# Building a helical minibinder against a DUF1876 domain-containing protein

A histidine sits in the middle of this site, on a target helix where greasy, polar and positively charged side chains lie close together. It can take part in packing and in hydrogen bonds, so a binder has more than one way to use it. The target is a DUF1876 domain-containing protein from Streptosporangiaceae, and the binder is an 85-residue minibinder. Every structure and every binding outcome here is computed; none has been measured.

Target sequence: MTTKRWNIGIDITEQDDETYACARLTTADGVDVTGAGHAHRSPDDRSIPEIGDEIATARALARLSHCLNQIAVKKMAPQQHVLQEVVEPNLPWELPE

Starting binder: DNYYEDELDADYEEGQELAKDIKNVIKSYGFKGFDDDLKYIDDLLDEIEKTKSKYEKHRLVMKLDAEMNKIVSKLARAYEEYLAQ

Co-folded model of the target and the binder:
């Protein structure tokens, strides 16, 4: 059994009615995966609570999740390089008769 | 534009790319049982491209995201079964 730790950091920037969130995942392998989310509060409905942080963060996490799905699917795809254990190691130079 | 419009064009393009990669894996291993899933995804992508309303496009993108999660989970199970052989 192997245990791995991944860390997600979320940075939120608020400007006027705009909220931007960036979710950054760093895997144990050192791969960085990011997802960005944006929320714009329309001035058309003053009864809407201020939920820009939550909305932008949820969208950032959704895009991060999509990136992880993409990585997983790409890892399922067949590799396009030569496997060392099935390649003949001998070189022509070692056959001077 | 809805109250919290996001980058719908980027979401659509990312969905297209994921669908392409899913199809590549299915074809490469000959996995069965995905025809209806792939048709539904293709129909959603086509509908999103044709839709002009930002509100309707957002709703369809959310449907696409949900369906993509389901298909990736199904694909992962097929892949695990393939590896266990």
């Amino acid at each position: 059994m192997t245990t791995k730790r991944w860390n997600i950091g979320i940075d939120i920037t608020e400007q006027d009615d705009e909220t931007y969130a960036c979710a950054r995942l760093t895997t144990a392998d050192g791969v960085d995966v990011t997802g960005a989310g944006h929320a714009h509060r329309s001035p058309d409905d003053r009864s809407i609570p201020e939920i820009g942080d939550e909305i932008a963060t949820a969208r950032a996490l959704a895009r991060l999740s999509h990136c992880l799905n993409q990585i997983a699917v790409k890892k399922m795809a067949p590799q396009q390089h030569v496997l060392q254990e099935v390649v003949e190691p001998n070189l022509p130079w070692e056959l001077p008769e | 534009d809805n109250y919290y419009e996001d980058e719908l064009d980027a979401d659509y393009e990312e969905g297209q790319e994921l669908a392409k990669d899913i199809k590549n894996v299915i074809k490469s291993y000959g996995f069965k049982g995905f025809d209806d899933d792939l048709k539904y995804i293709d129909d959603l992508l086509d509908e999103i491209e044709k839709t002009k309303s930002k509100y309707e496009k957002h709703r369809l993108v959310m449907k696409l995201d949900a369906e993509m999660n389901k298909i990736v989970s199904k694909l992962a199970r097929a892949y695990e079964e393939y590896l266990a052989q």

The histidine is His66. Along the same stretch of target lie Arg63, Asn69, Gln70, Val73, Lys74 and Met76, followed by Ala77 and Pro78. The starting binder covers them with helix 1 and helix 3, while its first loop reaches toward His40 and Arg41. Each step below edits the baseline, meaning the best design so far. Edits are carried forward only when the new design is predicted to beat it.

Step 1. Q: What happens with L18V/A76I, which shortens a side chain in the middle of helix 1 and enlarges one on helix 3? A: The pair is predicted to be very harmful, and the baseline stays. Leu18 had packed on His66, Asn69, Gln70 and Val73, with a backbone hydrogen bond to Gln70, while Ala76 only grazed Met76. The model finds no placement it trusts for the variant, so the new contacts cannot be read, nor the blame divided.

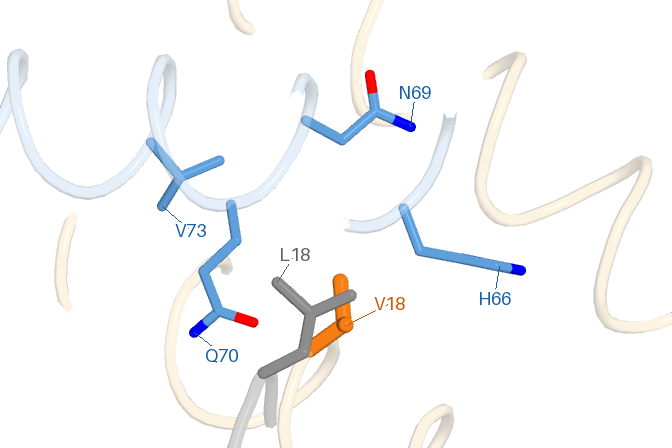
L18V in close-up, with the old side chain in gray, the new one in orange and target residues His66, Asn69, Gln70 and Val73 in blue. Each close-up shows one of several predicted models, with close polar atoms joined by dashes; the discussion ignores those that don't recur across predictions.

Step 2. Q: Does L18I/N69D, one edit on helix 1 and one on helix 3, suit the site? A: It comes out behind in the prediction, so neither edit is kept. Ile18 still packs on His66 and Gln70 but loses Asn69, Val73 and the backbone hydrogen bond. The binder's residue 69 keeps its hydrogen bond to the target's Asn69 as an aspartate. The lost contacts at 18 may be the cost, though the pair leaves that open.

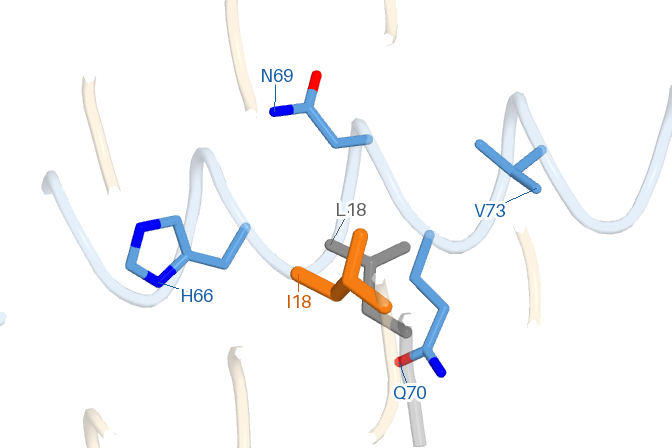
L18I in close-up, with target residues His66, Asn69, Gln70 and Val73.

Step 3. Q: Can Y3L/E7M put greasier side chains in the first loop and at the start of helix 1? A: The change is predicted to be harmless, with no real gain, so the baseline stands. Tyr3 had packed on Arg41, and Glu7 had made only slight contact with Arg63. The binder shifts, Leu3 meets Tyr20, and Met7 packs on Tyr20, Ala36, Gly37 and His38. The binder's Asp11 and His58 now pack on Arg63 and Arg59, and its Glu14 forms a salt bridge with Arg63. New contacts probably offset lost ones.

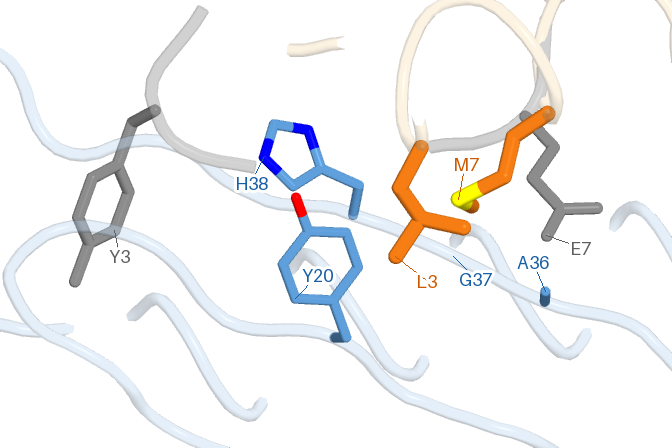
Y3L/E7M in close-up, the old binder laid onto the new pose, with target residues Tyr20, Ala36, Gly37 and His38.

Step 4. Q: Gly15 has no side chain; what does G15Y add on helix 1? A: Almost nothing, as predicted affinity holds level and the edit is not carried forward. The glycine scarcely met His66, whereas Tyr15 packs on it. Asp11 also packs on Arg63, and Glu14 gains a salt bridge there. The contacts do not explain why these additions bring no predicted benefit.

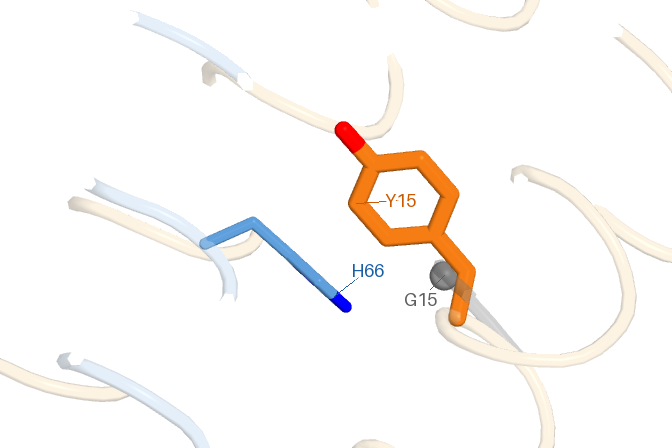
G15Y in close-up, with target residue His66.

Step 5. Q: How does helix 3 take a charge at V72D? A: Predicted affinity falls sharply, and valine stays. Val72 had packed on Asn69 and Val73; with aspartate, the model gives no reliable pose. A likely reason is that a negative charge is a poor partner for the greasy Val73.

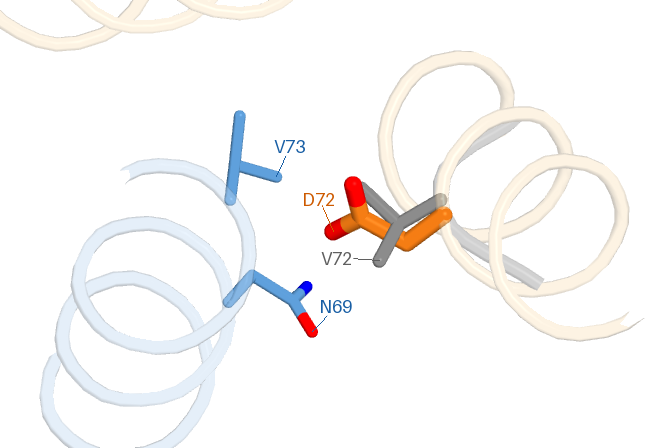
V72D in close-up, the variant laid onto the earlier design's pose, with target residues Asn69 and Val73.

Step 6. Q: Is there room on helix 3 for the larger ring of L75Y? A: The edit is predicted to weaken binding by a wide margin, so the baseline is unchanged. Leu75 had packed on Val73 and Met76, and no dependable pose replaces that arrangement. Tyrosine is bulkier and more polar than leucine, which may be why it does not suit this greasy spot.

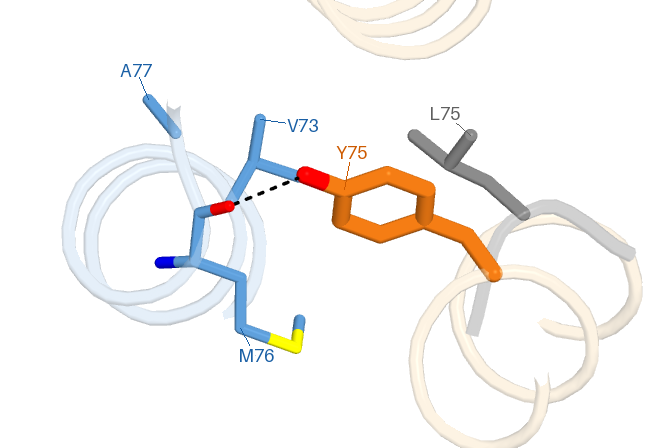
L75Y in close-up, with target residues Val73, Met76 and Ala77.

Step 7. Q: What does L18I do by itself? A: It is predicted to be harmful, a plain loss rather than a collapse, and leucine remains. Ile18 holds on to His66 and Gln70 but gives up Asn69, Val73 and the backbone hydrogen bond to Gln70. The two side chains match in size and greasiness, so the difference probably lies in their shape and the contacts lost with it.

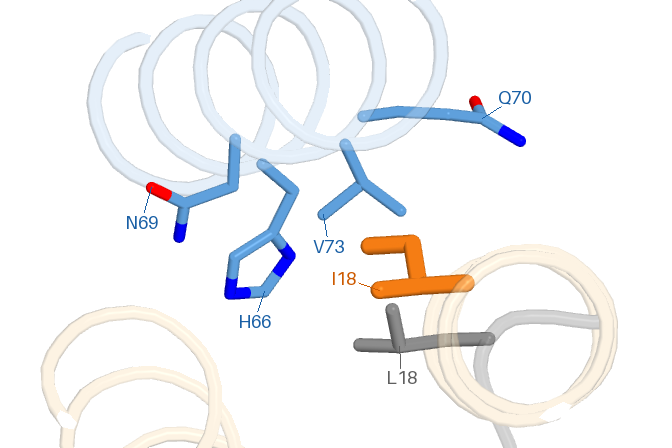
L18I on its own in close-up, with target residues His66, Asn69, Gln70 and Val73.

Step 8. Q: Would Y4W/D6R, a larger ring in the loop and a reversed charge at the start of helix 1, help? A: The pair comes out behind in the prediction and is dropped. Tyr4 had packed on His40, and Asp6 had only brushed His38. Neither replacement holds a lasting contact with the target, although Glu14 gains a salt bridge with Arg63. The lost loop contact may matter, but the two edits cannot be separated.

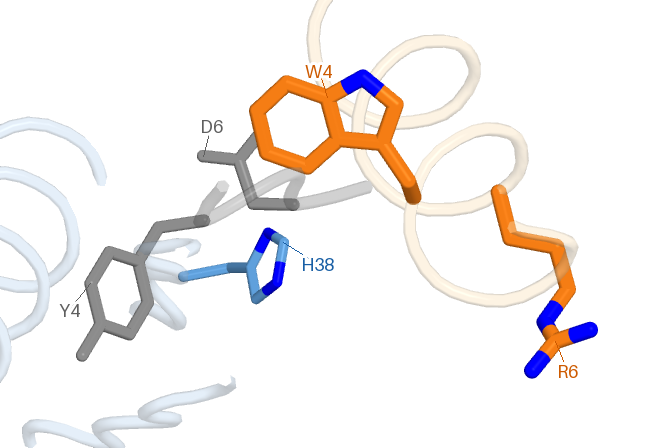
Y4W/D6R in close-up, the old binder laid onto the new pose, with target residue His38.

Step 9. Q: What if helix 3 carries V72S/Y79L, one side chain more polar and the other without its ring? A: Predicted binding weakens greatly, and both original residues stay. Val72 had packed on Asn69 and Val73, and Tyr79 on Met76. No trustworthy pose emerges for the variant. Serine's polarity is a plausible problem beside Val73, but Y79L could share the blame.

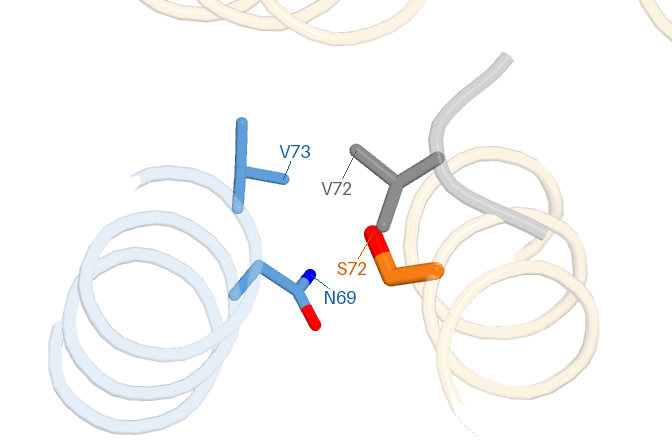
V72S in close-up, with target residues Asn69 and Val73.

Step 10. Q: Can a small polar side chain do the work of Tyr29 near the end of helix 1, as in Y29N? A: The prediction says no, by a large margin, and tyrosine is retained. Tyr29's side chain had made a hydrogen bond to the backbone of Met76 while packing on Pro78. The asparagine variant has no pose the model can stand behind. Asparagine lacks the ring that covered Pro78, a likely part of the loss.

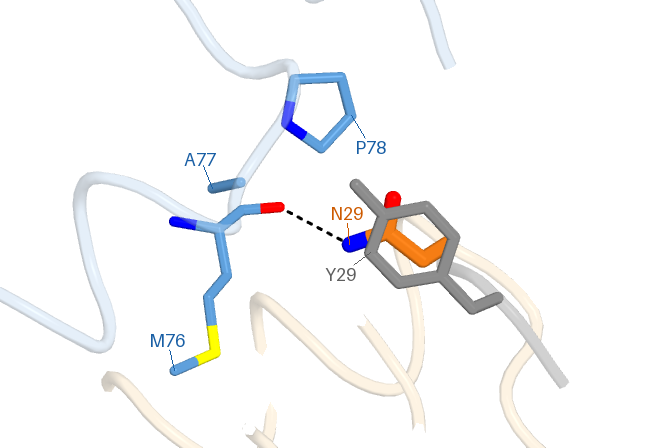
Y29N in close-up, with target residues Met76, Ala77 and Pro78.

Step 11. Q: Does the loop need the hydroxyl that Y4F removes? A: Apparently not, as the edit is predicted to be harmless; with no gain, it is not adopted. Tyr4 had packed on His40, while Phe4 makes only light contact with His40 and Arg59. Meanwhile, the binder's Tyr3 packs on Ile55, which may compensate.

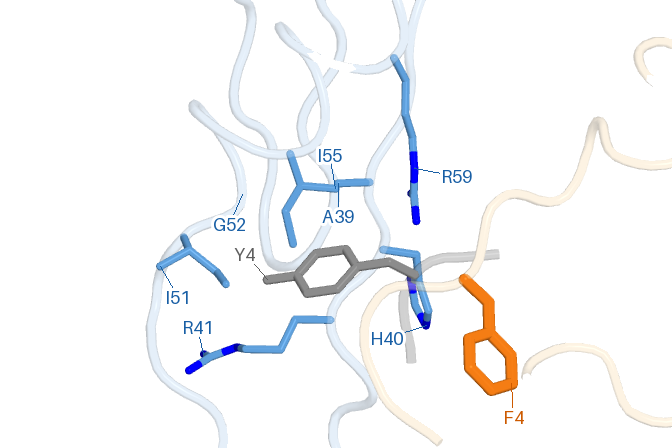
Y4F in close-up, with target residues Ala39, His40, Arg41, Ile51, Gly52, Ile55 and Arg59.

Step 12. Q: What comes of D6E/L18I, which lengthens an acid and reshapes a greasy side chain, both on helix 1? A: Predicted affinity falls, and the baseline holds. Asp6 had just touched His38, whereas Glu6 packs on Arg59 and forms a salt bridge with it, as opposite charges can. Ile18 again keeps only His66 and Gln70. The new salt bridge does not make up the predicted deficit, which resembles that of L18I alone.

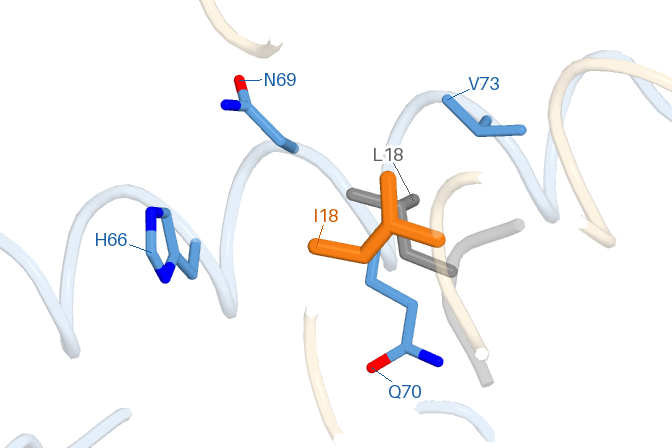
L18I from the D6E/L18I design in close-up, with target residues His66, Asn69, Gln70 and Val73.

Step 13. Q: Could a charged side chain serve at the same tyrosine, as in Y29E? A: This too is predicted to be strongly harmful, so Tyr29 stays. The hydrogen bond to the Met76 backbone and the packing on Pro78 were the contacts at stake, and the model offers no firm pose with glutamate. Like asparagine, glutamate has no aromatic ring to set against Pro78.

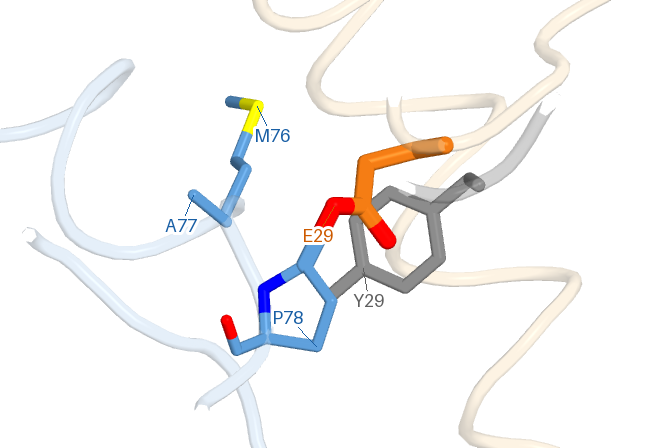
Y29E in close-up, with target residues Met76, Ala77 and Pro78.

Step 14. Q: V25M keeps helix 1 greasy but makes the side chain longer; is that tolerated? A: It falls far behind in the prediction, and valine is kept. Val25 had packed on Val73, Met76 and Ala77, and no convincing pose is found for the variant. Since both side chains are greasy, methionine's greater size is the likelier difficulty.

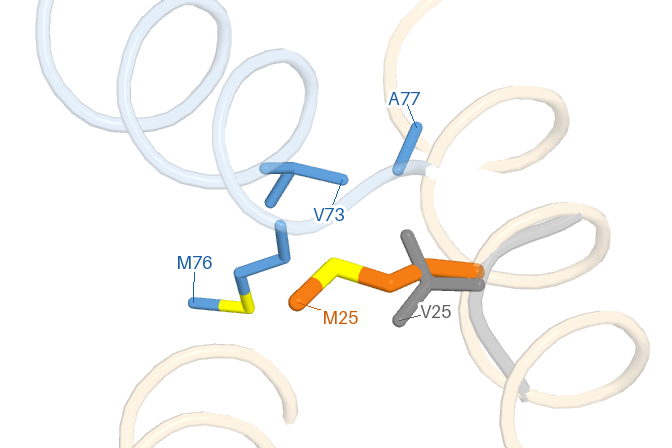
V25M in close-up, the variant laid onto the earlier design's pose, with target residues Val73, Met76 and Ala77.

Step 15. Q: How does Y3H/L75K fare, with one edit in the loop and a positive charge on helix 3? A: It is predicted to weaken binding severely, leaving the baseline as it was. Tyr3 had packed on Arg41, and Leu75 on Val73 and Met76. The model cannot place this variant with confidence. A charged lysine is a poor match for that greasy pair, although Y3H may contribute.

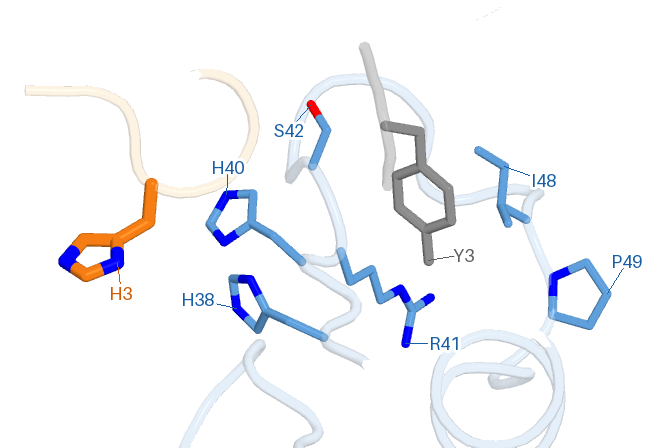
Y3H in close-up, the variant laid onto the earlier design's pose, with target residues His38, His40, Arg41, Ser42, Ile48 and Pro49.

Step 16. Q: What do the modest trims E7D/I22V do to helix 1? A: Very little: the pair is predicted to be harmless and is not carried forward. Asp7 makes the same faint contact with Arg63 as Glu7 did, and Val22 still packs on Val73. Charge at one position and greasiness at the other are both preserved, which fits the level result.

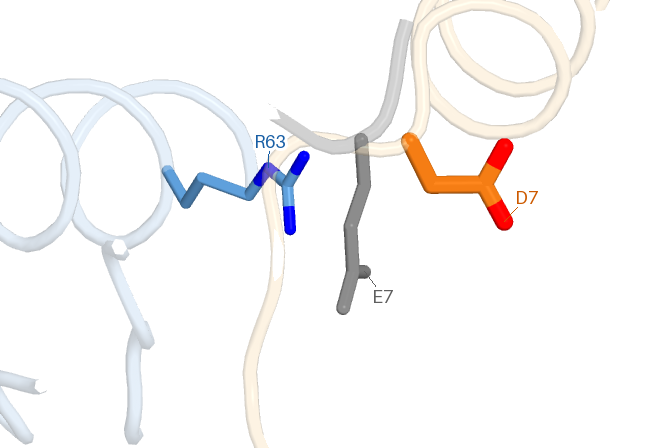
E7D in close-up, with target residue Arg63.

Step 17. Q: What follows from E14K, a reversal of charge on helix 1? A: It is predicted to strengthen binding, a plain gain, and Lys14 joins the baseline. Glu14 had packed on His66; Lys14 does so too, and its backbone also forms a hydrogen bond to His66. That extra bond may help, but the contacts do not show what the new charge itself contributes.

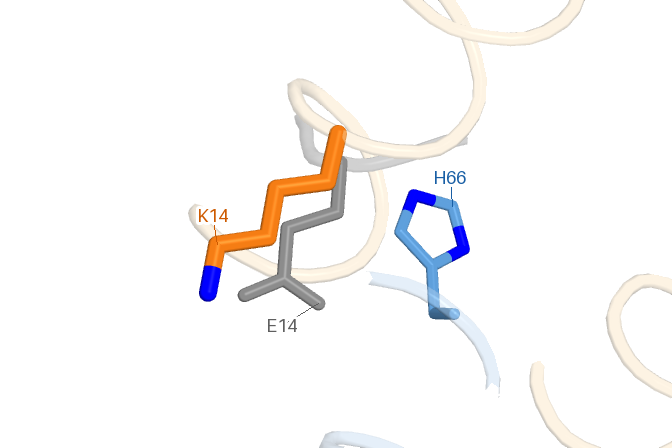
E14K in close-up, with target residue His66.

Step 18. Q: With Lys14 in place, how does Y3I/M68F do, one edit in the loop and one on helix 3? A: It comes out clearly ahead in the prediction, and both edits are carried forward with Lys14. Tyr3 had packed on His38 and His40 in this baseline, and Ile3 has no lasting contact. Met68 had none either, but Phe68 packs on His66. Tyr4 gains a hydrogen bond to Glu18, and Glu7 one to His38. The aromatic contact at His66 is a likely help, though the edits were not tested apart.

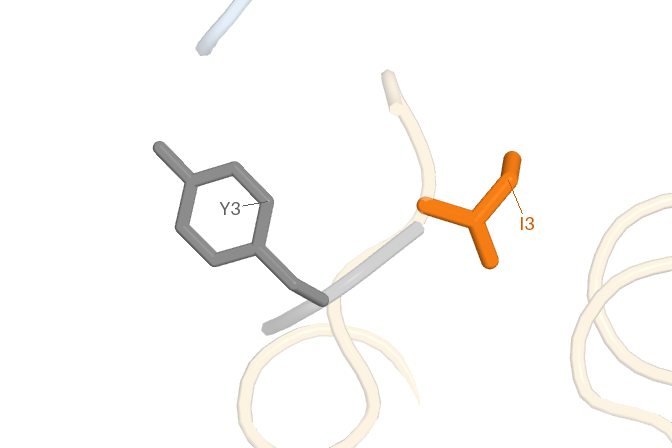
Y3I/M68F in close-up, the old binder laid onto the new pose, with no target residue close enough to be drawn.

Step 19. Q: Does L18I fare differently in this new setting, with Lys14, Ile3 and Phe68 present? A: No, it is again predicted to be harmful, and Leu18 stays. Ile18 keeps His66 and Gln70 but loses Asn69, Val73 and the backbone hydrogen bond. Lys14 turns from His66 to a hydrogen bond with Gln70, and Tyr4 loses its bond to Glu18. The binder's Asp65 gains contacts with His66, but they do not offset the predicted loss.

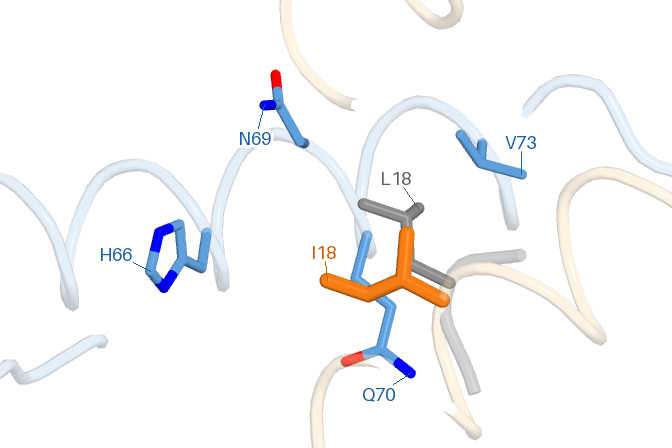
L18I in the later baseline in close-up, with target residues His66, Asn69, Gln70 and Val73.

The best design overall is therefore the one from step 18, the starting binder with Y3I/E14K/M68F. Its predicted affinity is far above the start's.

Final binder: DNIYEDELDADYEKGQELAKDIKNVIKSYGFKGFDDDLKYIDDLLDEIEKTKSKYEKHRLVMKLDAEFNKIVSKLARAYEEYLAQ

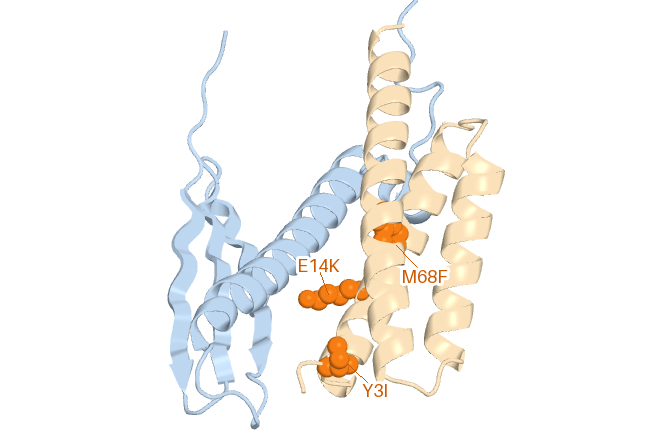
The whole final complex, with the target in pale blue, the binder in pale orange and the side chains that differ from the start as orange spheres.

What does this target want from a binder? The predictions favor a greasy strip across Val73, Met76 and Ala77, built from binder residues 18, 22, 25, 72 and 75. Leucine is favored at 18, where isoleucine falls behind every time, alone or in company. Valine at 25 looks better than the longer methionine. Position 22 seems to accept isoleucine or valine. At 72 and 75, the predictions warn against aspartate and tyrosine respectively; serine at 72 and lysine at 75 also did badly, but each came with a second edit.

Tyr29 deserves protection: it pairs a ring on Pro78 with a hydrogen bond to the Met76 backbone, and neither asparagine nor glutamate replaces it. Around His66, lysine at 14 is favored, and phenylalanine at 68 looks promising, though it was tested only alongside Y3I. Acids at 7, 11, 17 and 21 face Arg63 and Lys74 in the final model, a sensible match of charge, but 11, 17 and 21 were never varied.

The first loop is more forgiving. Tyr4 can lose its hydroxyl at little predicted cost, at least in the starting design, and position 3 has no clear preference, since its edits always came with others. Above all, avoid putting charge into the greasy strip, and don't count on a new contact at the edge to repay a loss at its center.